The target was a pectinesterase inhibitor domain-containing protein from Brassica cretica.

Target sequence: MDKKASHGIELPLRDCIKLYTDGKDYLNQALKNVKSSNYRNASVHLSAALDAPTTCETGFKETIHKKSPVAKVNKALFQKILIPLAFSNMM

Starting nanobody, numbered sequentially along the chain: DVQLVESGGGLVQPGGSLRLSCAASESIFSKGNMAWYRQGPGEQRELVAVISSVGLEAYADSVKGRFTISRDNAKNMVYLLMSNLRPEDTAVYYCNRVLGGPWGQGTQVTVSS

In silico complex, binder last:
């Protein structure tokens, strides 16, 4: 497991970086939506941003069947995105 | 064809515990983020907790540390374990995808001293 984990993380880790970049774009779109009071579209973009930490974790679980080396970051991102998502859903 | 069935609600004293269950159709449950919402008397439906397809969890501040969301992907089930319940937790509880959709009937939770 240690040998497989240390060798097999480069591909899923690079995928996570791309996912975080896409997630940032979704967050920027959600911000624009909130500024124009378009809370439904904000919710859609915030929900799409949740895909970054989720898909990142999926990639590691499917590749090495273990928690990712960035699990703490993904947990924090998921929790932080929930806050504006909850407010947008209420509006 | 039943899309969402919430169960496990009831009357409980403050400080008590309840475990809610949600049976979702495969089309709703899929690989998406699942959530519990609640709606108290005269209030808007609010997001309480979210769980991703791989078990990342997030909670509203009002329930953090007291509620635990979980899911069983093999059974298309979502759960909410509620502990240290307070009167302000009184509400109808609903599960759904995080963006919503068709709603079930919900399950009533009443916390009364």
């Amino acid at each position: 497991m240690d040998k497989k984990a240390s060798h097999g993380i480069e591909l899923p880790l690079r995928d996570c970086i791309k996912l975080y970049t896409d997630g940032k774009d979704y967050l920027n779109q959600a911000l624009k939506n909130v500024k124009s009071s378009n809370y439904r579209n904000a919710s859609v973009h915030l929900s799409a941003a949740l895909d970054a930490p989720t898909t990142c974790e999926t990639g590691f679980k499917e590749t090495i069947h273990k928690k990712s080396p960035v699990a703490k970051v993904n947990k924090a991102l998921f929790q932080k995105i929930l806050i504006p998502l909850a407010f947008s859903n209420m509006m | 064809d039943v899309q969402l069935v919430e169960s496990g609600g009831g009357l409980v004293q403050p400080g008590g515990s309840l475990r809610l269950s949600c049976a979702a159709s495969e089309s709703i449950f899929s690989k998406g983020n699942m959530a519990w919402y609640r709606q108290g008397p005269g209030e808007q439906r609010e997001l309480v907790a979210v769980i991703s397809s791989v078990g990342l969890e997030a909670y509203a501040d009002s329930v953090k540390g007291r509620f635990t969301i979980s899911r069983d992907n093999a059974k298309n089930m979502v759960y909410l374990l509620m502990s240290n319940l307070r009167p302000e937790d009184t509400a109808v509880y609903y599960c759904n995808r995080v963006l919503g959709g068709p709603w079930g009937q919900g399950t009533q939770v009443t916390v009364s001293s």

All structures and binding outcomes described here came from computation, not from measurement.

## Variant 1

The CDR2 mutation p.Ser53Thr was predicted to weaken binding greatly. The binder's Ser53 had only grazed target Thr54, and with threonine the complex could not be modelled reliably. Such a slight contact did not explain the loss, although a β-branched residue may have suited the loop's shape poorly. The starting design remained the current lead.

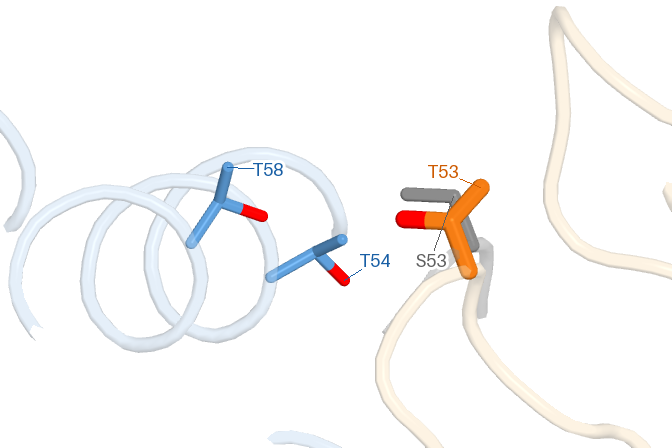
The p.Ser53Thr site near target Thr54 and Thr58, with the old side chain in gray, the new one in orange and target residues in blue. Throughout, dashed lines are the polar contacts of just the one model drawn; only those that persist from model to model count as bonds in the text.

## Variant 2

With p.Asn33Leu in CDR1 and p.Ala58Leu in CDR2, predicted binding was far weaker. The binder's Asn33 had rested against target Leu50 and Phe78, and its Ala58 against Phe78, Gln79 and Leu82. Leucine matched these mostly nonpolar neighbors chemically, yet no dependable binding mode emerged. Crowding was plausible, especially in place of a small alanine, but neither mutation could be blamed individually. Both were dropped.

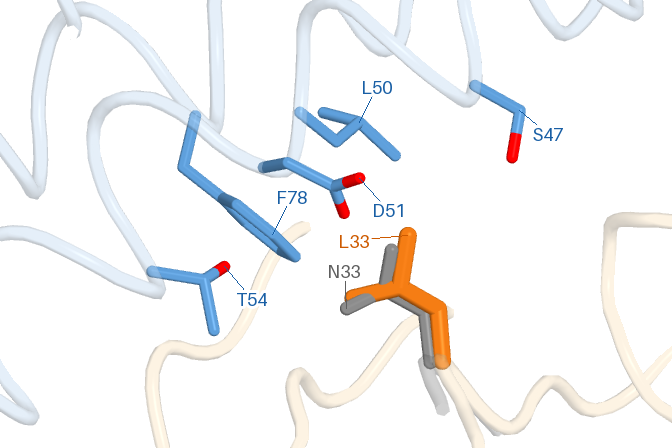
The p.Asn33Leu mutation, laid onto the earlier design's pose, with target Leu50, Asp51, Thr54 and Phe78.

## Variant 3

The pairing of p.Ser52Asp in CDR2 with p.Leu99Met in CDR3 scored far below the current lead. The binder's Ser52 had lain against target Thr54 and Phe78. Its Leu99 had touched Ser43, Val44 and Ser47 and hydrogen-bonded through its backbone to Arg40. The variant placed a charge beside an aromatic ring and a more flexible side chain in CDR3, but its placement was too uncertain to show which mattered. It was discarded.

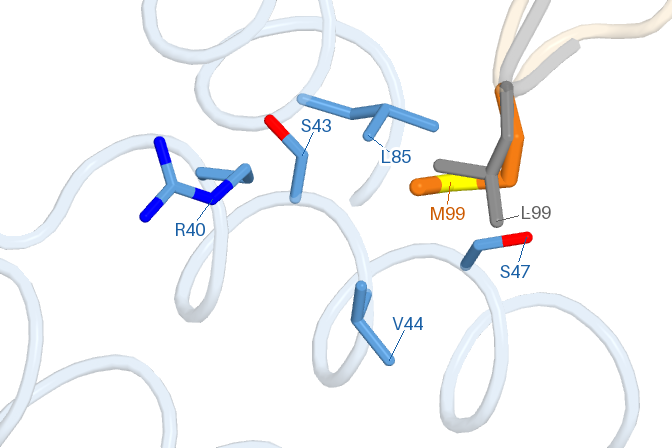
The p.Leu99Met site with target Arg40, Ser43, Val44, Ser47 and Leu85.

## Variant 4

The single CDR1 mutation p.Asn33His was predicted to strengthen binding. Where asparagine had touched target Leu50 and Phe78, histidine lay against Leu50 and Thr54 and formed a hydrogen bond to Asp51. An imidazole offers both a flat face and polar nitrogens, which probably suited a spot where a leucine adjoined a carboxylate. This variant became the current lead.

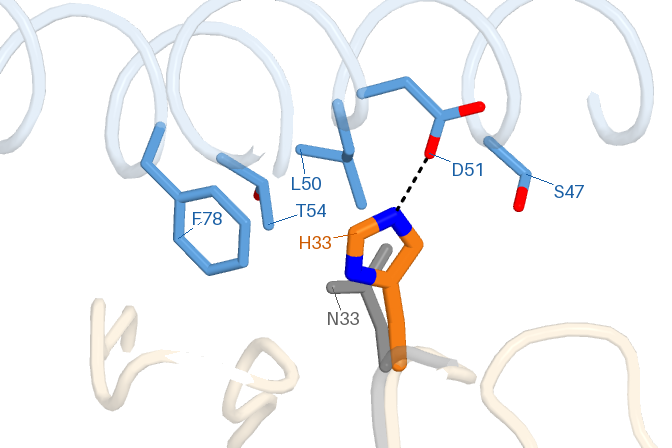
The p.Asn33His site among target Ser47, Leu50, Asp51, Thr54 and Phe78.

## Variant 5

In CDR2, p.Leu56Asn was strongly disfavored by the calculation. The binder's Leu56 had been nestled against target Pro53, Glu57 and Phe78, and without it no trustworthy complex was obtained. Asparagine is similar in size but polar, so the likely cost was the loss of hydrophobic cover over the proline and phenyl rings. Leucine was retained.

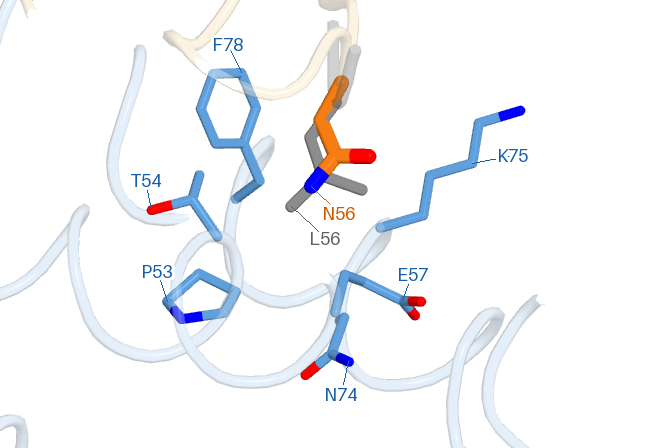
The p.Leu56Asn site with target Pro53, Glu57, Asn74, Lys75 and Phe78.

## Variant 6

A variant carrying p.Glu57Gly in CDR2 and p.Val98Ala in CDR3 ranked much lower than the current lead. The binder's Glu57 had only skirted target Phe78 and Gln79, whereas Val98 had leaned on Leu85 and made a backbone hydrogen bond to Asn89. The new complex was poorly defined. Glycine may have loosened CDR2, or alanine may have left Leu85 uncovered; neither mutation was kept.

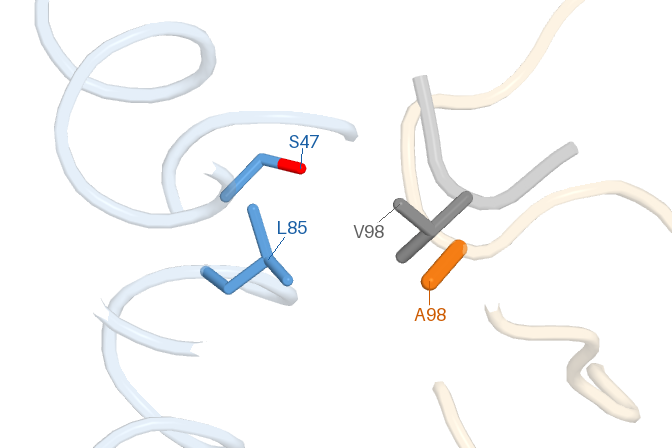
The p.Val98Ala site with target Ser47 and Leu85.

## Variant 7

Introduced alone into the His33 lead, p.Ser52Asp made predicted binding much weaker. The binder's serine had fitted against target Thr54 and Phe78, and the aspartate variant found no convincing position on the target. A carboxylate is larger than a hydroxyl and costlier to strip of water, and these surroundings apparently could not accommodate it. The current lead stood.

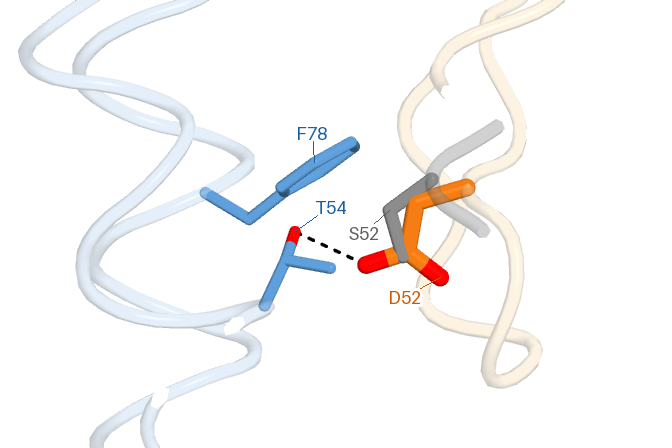
The p.Ser52Asp site beside target Thr54 and Phe78.

## Variant 8

The CDR2 mutations p.Ile51Val and p.Glu57Gln together scored above the current lead. Both binder positions stayed peripheral, with residue 51 brushing target Phe78 and residue 57 brushing Phe78 and Gln79. The framework's Tyr37 even lost its hydrogen bond to target Asn89, so the contacts did not account for the gain. A smaller side chain or the removal of a charge may have helped the loop settle. Both mutations were carried forward in the new lead.

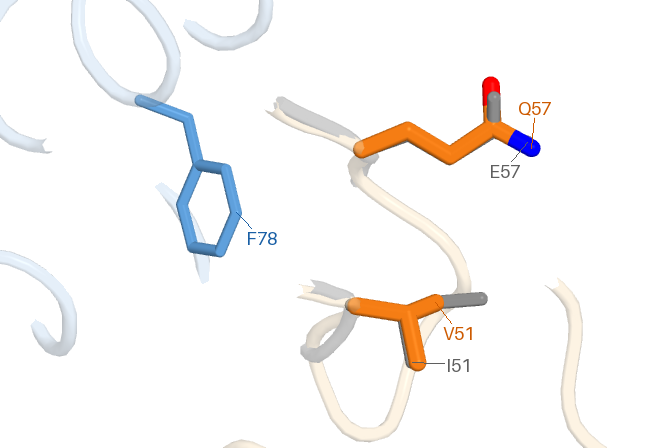
The p.Ile51Val and p.Glu57Gln sites with target Phe78.

## Variant 9

On the lead containing Val51 and Gln57, p.Ser52Asp ranked far lower than its parent. The binder's Asp52 kept serine's contacts with target Thr54 and Phe78 and added a hydrogen bond to Thr54, as did His33. However, the binder's Val54 lost contact with Thr54, and Leu99 with target Val44. The extra polar bonds seemed to come at the expense of fit elsewhere, and the mutation was not adopted.

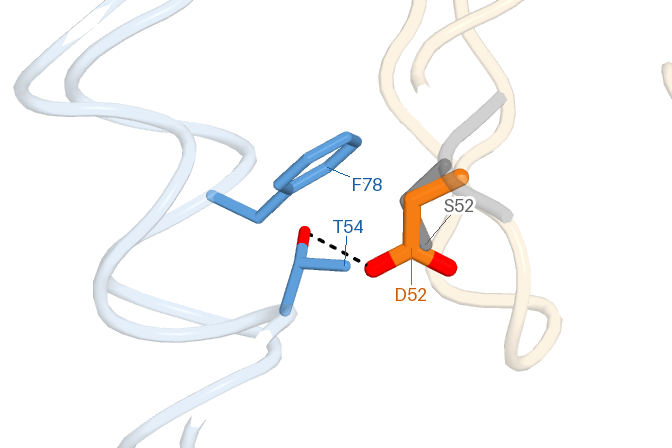
The p.Ser52Asp mutation in the Val51 and Gln57 background, with target Thr54 and Phe78.

## Variant 10

In CDR3, p.Val98Thr with p.Leu99Glu left predicted binding essentially unchanged. The binder's Thr98 gave up valine's backbone hydrogen bond to target Asn89, but bonded to Ser47 and touched Leu85. Glu99 retained leucine's contacts with Val44 and Ser47, lost Ser43 and made a backbone hydrogen bond to Ser47. Elsewhere, the binder's His33 bonded to the backbone of Ser47 and Tyr37 met Asn89, while Leu56 parted from Asn74. These exchanges apparently balanced, suggesting that this edge of the site tolerated polar residues. The current lead was kept.

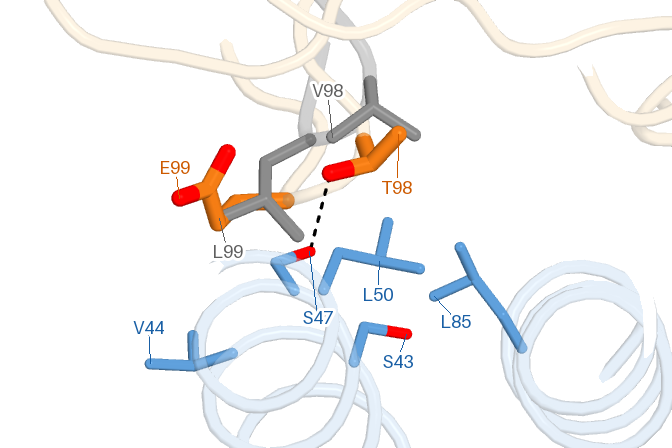
The p.Val98Thr and p.Leu99Glu sites with target Ser43, Val44, Ser47 and Leu85.

## Variant 11

Combining p.Val50Thr and p.Leu56Tyr in CDR2 was predicted to weaken binding sharply. The binder's Val50 had touched target Phe78 and Leu82, while Leu56 had reached Pro53, Glu57, Asn74, Lys75 and Phe78. The variant could not be placed with any certainty. A hydroxyl against a nonpolar patch and an oversized ring in leucine's niche were both possible causes, and both mutations were set aside.

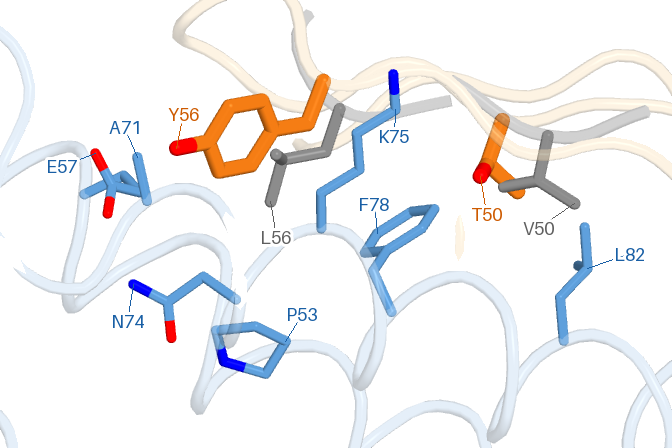
The p.Val50Thr and p.Leu56Tyr sites with target Pro53, Glu57, Asn74, Lys75, Phe78 and Leu82.

## Variant 12

The calculation heavily disfavored p.Ser52Val in CDR2. The binder's serine had sat against target Thr54 and Phe78, and valine yielded no reliable model of the complex. Since an uncharged replacement had now fared as badly as aspartate, limited room looked like part of the problem, at least with the neighboring residues as they stood. Ser52 stayed in the current lead.

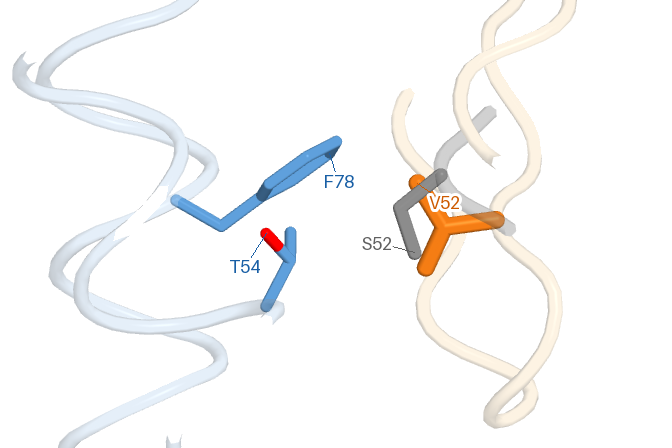
The p.Ser52Val site beside target Thr54 and Phe78.

## Variant 13

When p.Val50Gly accompanied p.Ser52Asp in CDR2, predicted binding was stronger. The binder's Gly50 kept only a trace of valine's contact with target Phe78 and Leu82, while Asp52 lay against Thr54 and Phe78 and hydrogen-bonded to Thr54. CDR3 also shifted: Val98 reached target Leu82, and Leu99 left Ser43 and Val44 for Leu85 and a backbone hydrogen bond to Asn89.

This variant differed from variant 9 only by Gly50, so glycine made the difference when aspartate was present. Removing the valine side chain may have let the binder reseat around Phe78 and accommodate the carboxylate, though glycine was not tested alone. Both mutations entered the current lead.

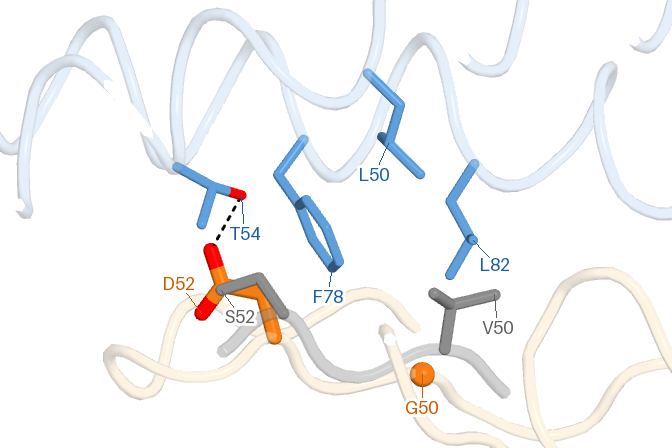
The p.Val50Gly and p.Ser52Asp sites with target Leu50, Thr54, Phe78 and Leu82.

## Variant 14

The CDR3 mutation p.Val98Trp scored well below the current lead, by a large margin. The binder's Val98 had fitted against target Leu82 and Leu85, and tryptophan left the binding mode unresolved. Although hydrophobic, the indole was probably too big for a space that had accepted valine and the similarly shaped threonine. Valine was retained.

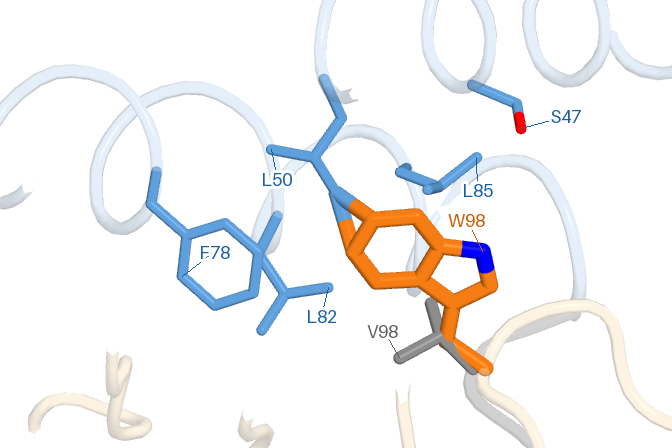
The p.Val98Trp site with target Leu50, Phe78, Leu82 and Leu85.

## Variant 15

Restoring two starting residues, through p.His33Asn in CDR1 and p.Asp52Ser in CDR2, was predicted to weaken binding. The binder's Asn33 touched only target Phe78, giving up histidine's contacts with Leu50 and Thr54 and its hydrogen bond to Asp51. Ser52 still met Thr54 and Phe78 but no longer bonded to Thr54. Losing these polar links plausibly explained the decline, although the share of each was unknown. The current lead was unchanged.

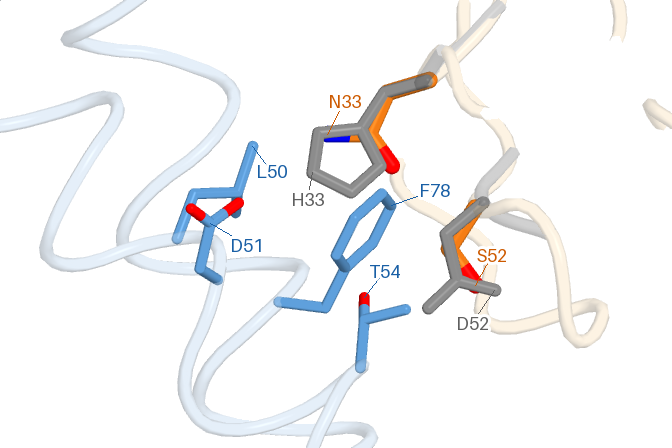
The p.His33Asn and p.Asp52Ser sites with target Leu50, Asp51, Thr54 and Phe78.

## Variant 16

The CDR2 pair p.Val54Ala and p.Tyr59Ser ranked far below the current lead. The binder's Val54 had covered target Thr54, Glu57 and Thr58, whereas alanine offered only a backbone hydrogen bond to Lys61. Ser59 lost the backbone hydrogen bond that Tyr59 had made to target Gln79, and the binder's Ala58 drew away from Leu82. Trimming both side chains seemed to loosen the loop's hold on the helical surface, and neither mutation was kept.

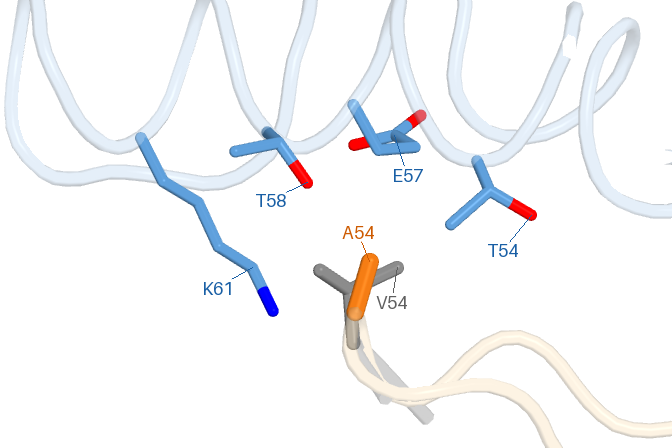
The p.Val54Ala site with target Thr54, Glu57, Thr58 and Lys61.

## Variant 17

Predicted binding was much weaker with p.Asp52Ser and p.Ala58Leu, both in CDR2. The binder's Asp52 had hydrogen-bonded to target Thr54, and Ala58 had sat close against Phe78, Gln79 and Leu82. No credible complex was found. Ser52 had allowed a defined complex in variant 15, whereas both variants containing Leu58 lacked one, which pointed to crowding at position 58 without proving it. The variant was discarded.

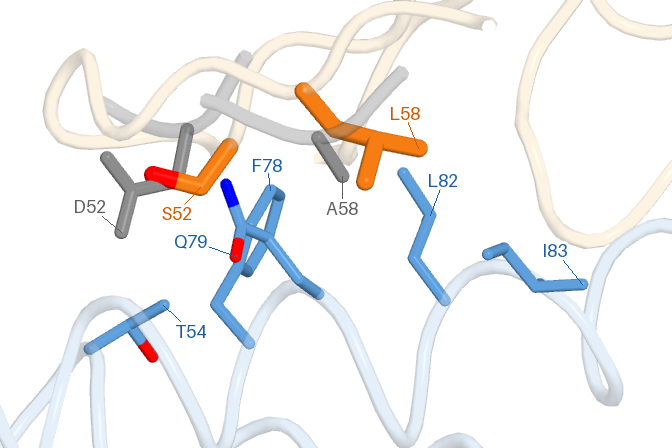
The p.Asp52Ser and p.Ala58Leu sites with target Thr54, Phe78, Gln79 and Leu82.

## Variant 18

A variant with p.His33Asn in CDR1 and p.Val54Ile in CDR2 scored about level with the current lead. The binder's Asn33 again touched only target Phe78, without the hydrogen bond to Asp51. Ile54 kept valine's contacts with target Glu57 and Thr58 but not Thr54, and the binder's Leu56 lost Glu57. The contacts did not explain why these losses cost so little; isoleucine may have compensated, or His33 may have mattered less in this background. The current lead was retained.

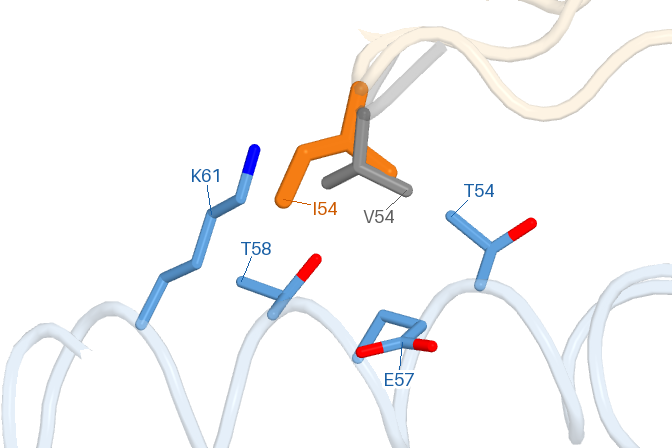
The p.Val54Ile site with target Thr54, Glu57, Thr58 and Lys61.

## The final design

Variant 13 was the best design overall, carrying p.Asn33His, p.Val50Gly, p.Ile51Val, p.Ser52Asp and p.Glu57Gln. It ranked far higher than the starting nanobody, and its interface was predicted with confidence.

Final sequence: DVQLVESGGGLVQPGGSLRLSCAASESIFSKGHMAWYRQGPGEQRELVAGVDSVGLQAYADSVKGRFTISRDNAKNMVYLLMSNLRPEDTAVYYCNRVLGGPWGQGTQVTVSS

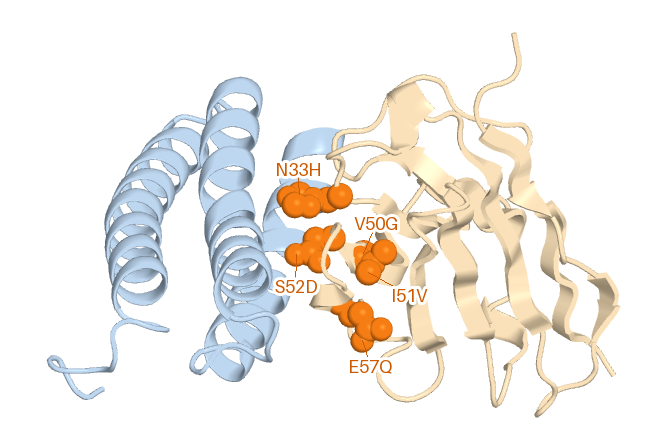
The whole final complex, with the target in pale blue, the binder in pale orange and side chains that differ from the start as orange spheres.

## What the target wanted from a binder

The predictions favored compact nonpolar side chains on the helical surface around target Phe78, Leu82 and Leu85. CDR2 carried much of the interface, with leucine at binder position 56 against Pro53 and Phe78, alanine at 58 against Phe78 and Leu82, and valine or perhaps isoleucine at 54 against Glu57 and Thr58. The backbone of Tyr59 bonded to target Gln79, and the framework's Leu47 covered Leu82, Ile83 and Ala86. In CDR3, a valine-sized residue suited position 98, while position 99 appeared more tolerant.

Polar groups were favored where they had a partner and room to reach it. Histidine at binder position 33 bonded to target Asp51, though it was not indispensable. Aspartate at 52 bonded to target Thr54, but was favored only alongside glycine at 50. Val51 and Gln57 helped as a pair, for reasons the contacts did not reveal.

The calculations argued against threonine at binder position 53, asparagine at 56, tryptophan at 98, and valine or aspartate at 52 while Val50 remained. Leucine at 58, tyrosine at 56 and alanine at 54 or 98 appeared only in disfavored pairs, so they were suspect on weaker evidence. Overall, the predictions favored a close fit over added bulk or hydrogen bonds gained at the expense of packing.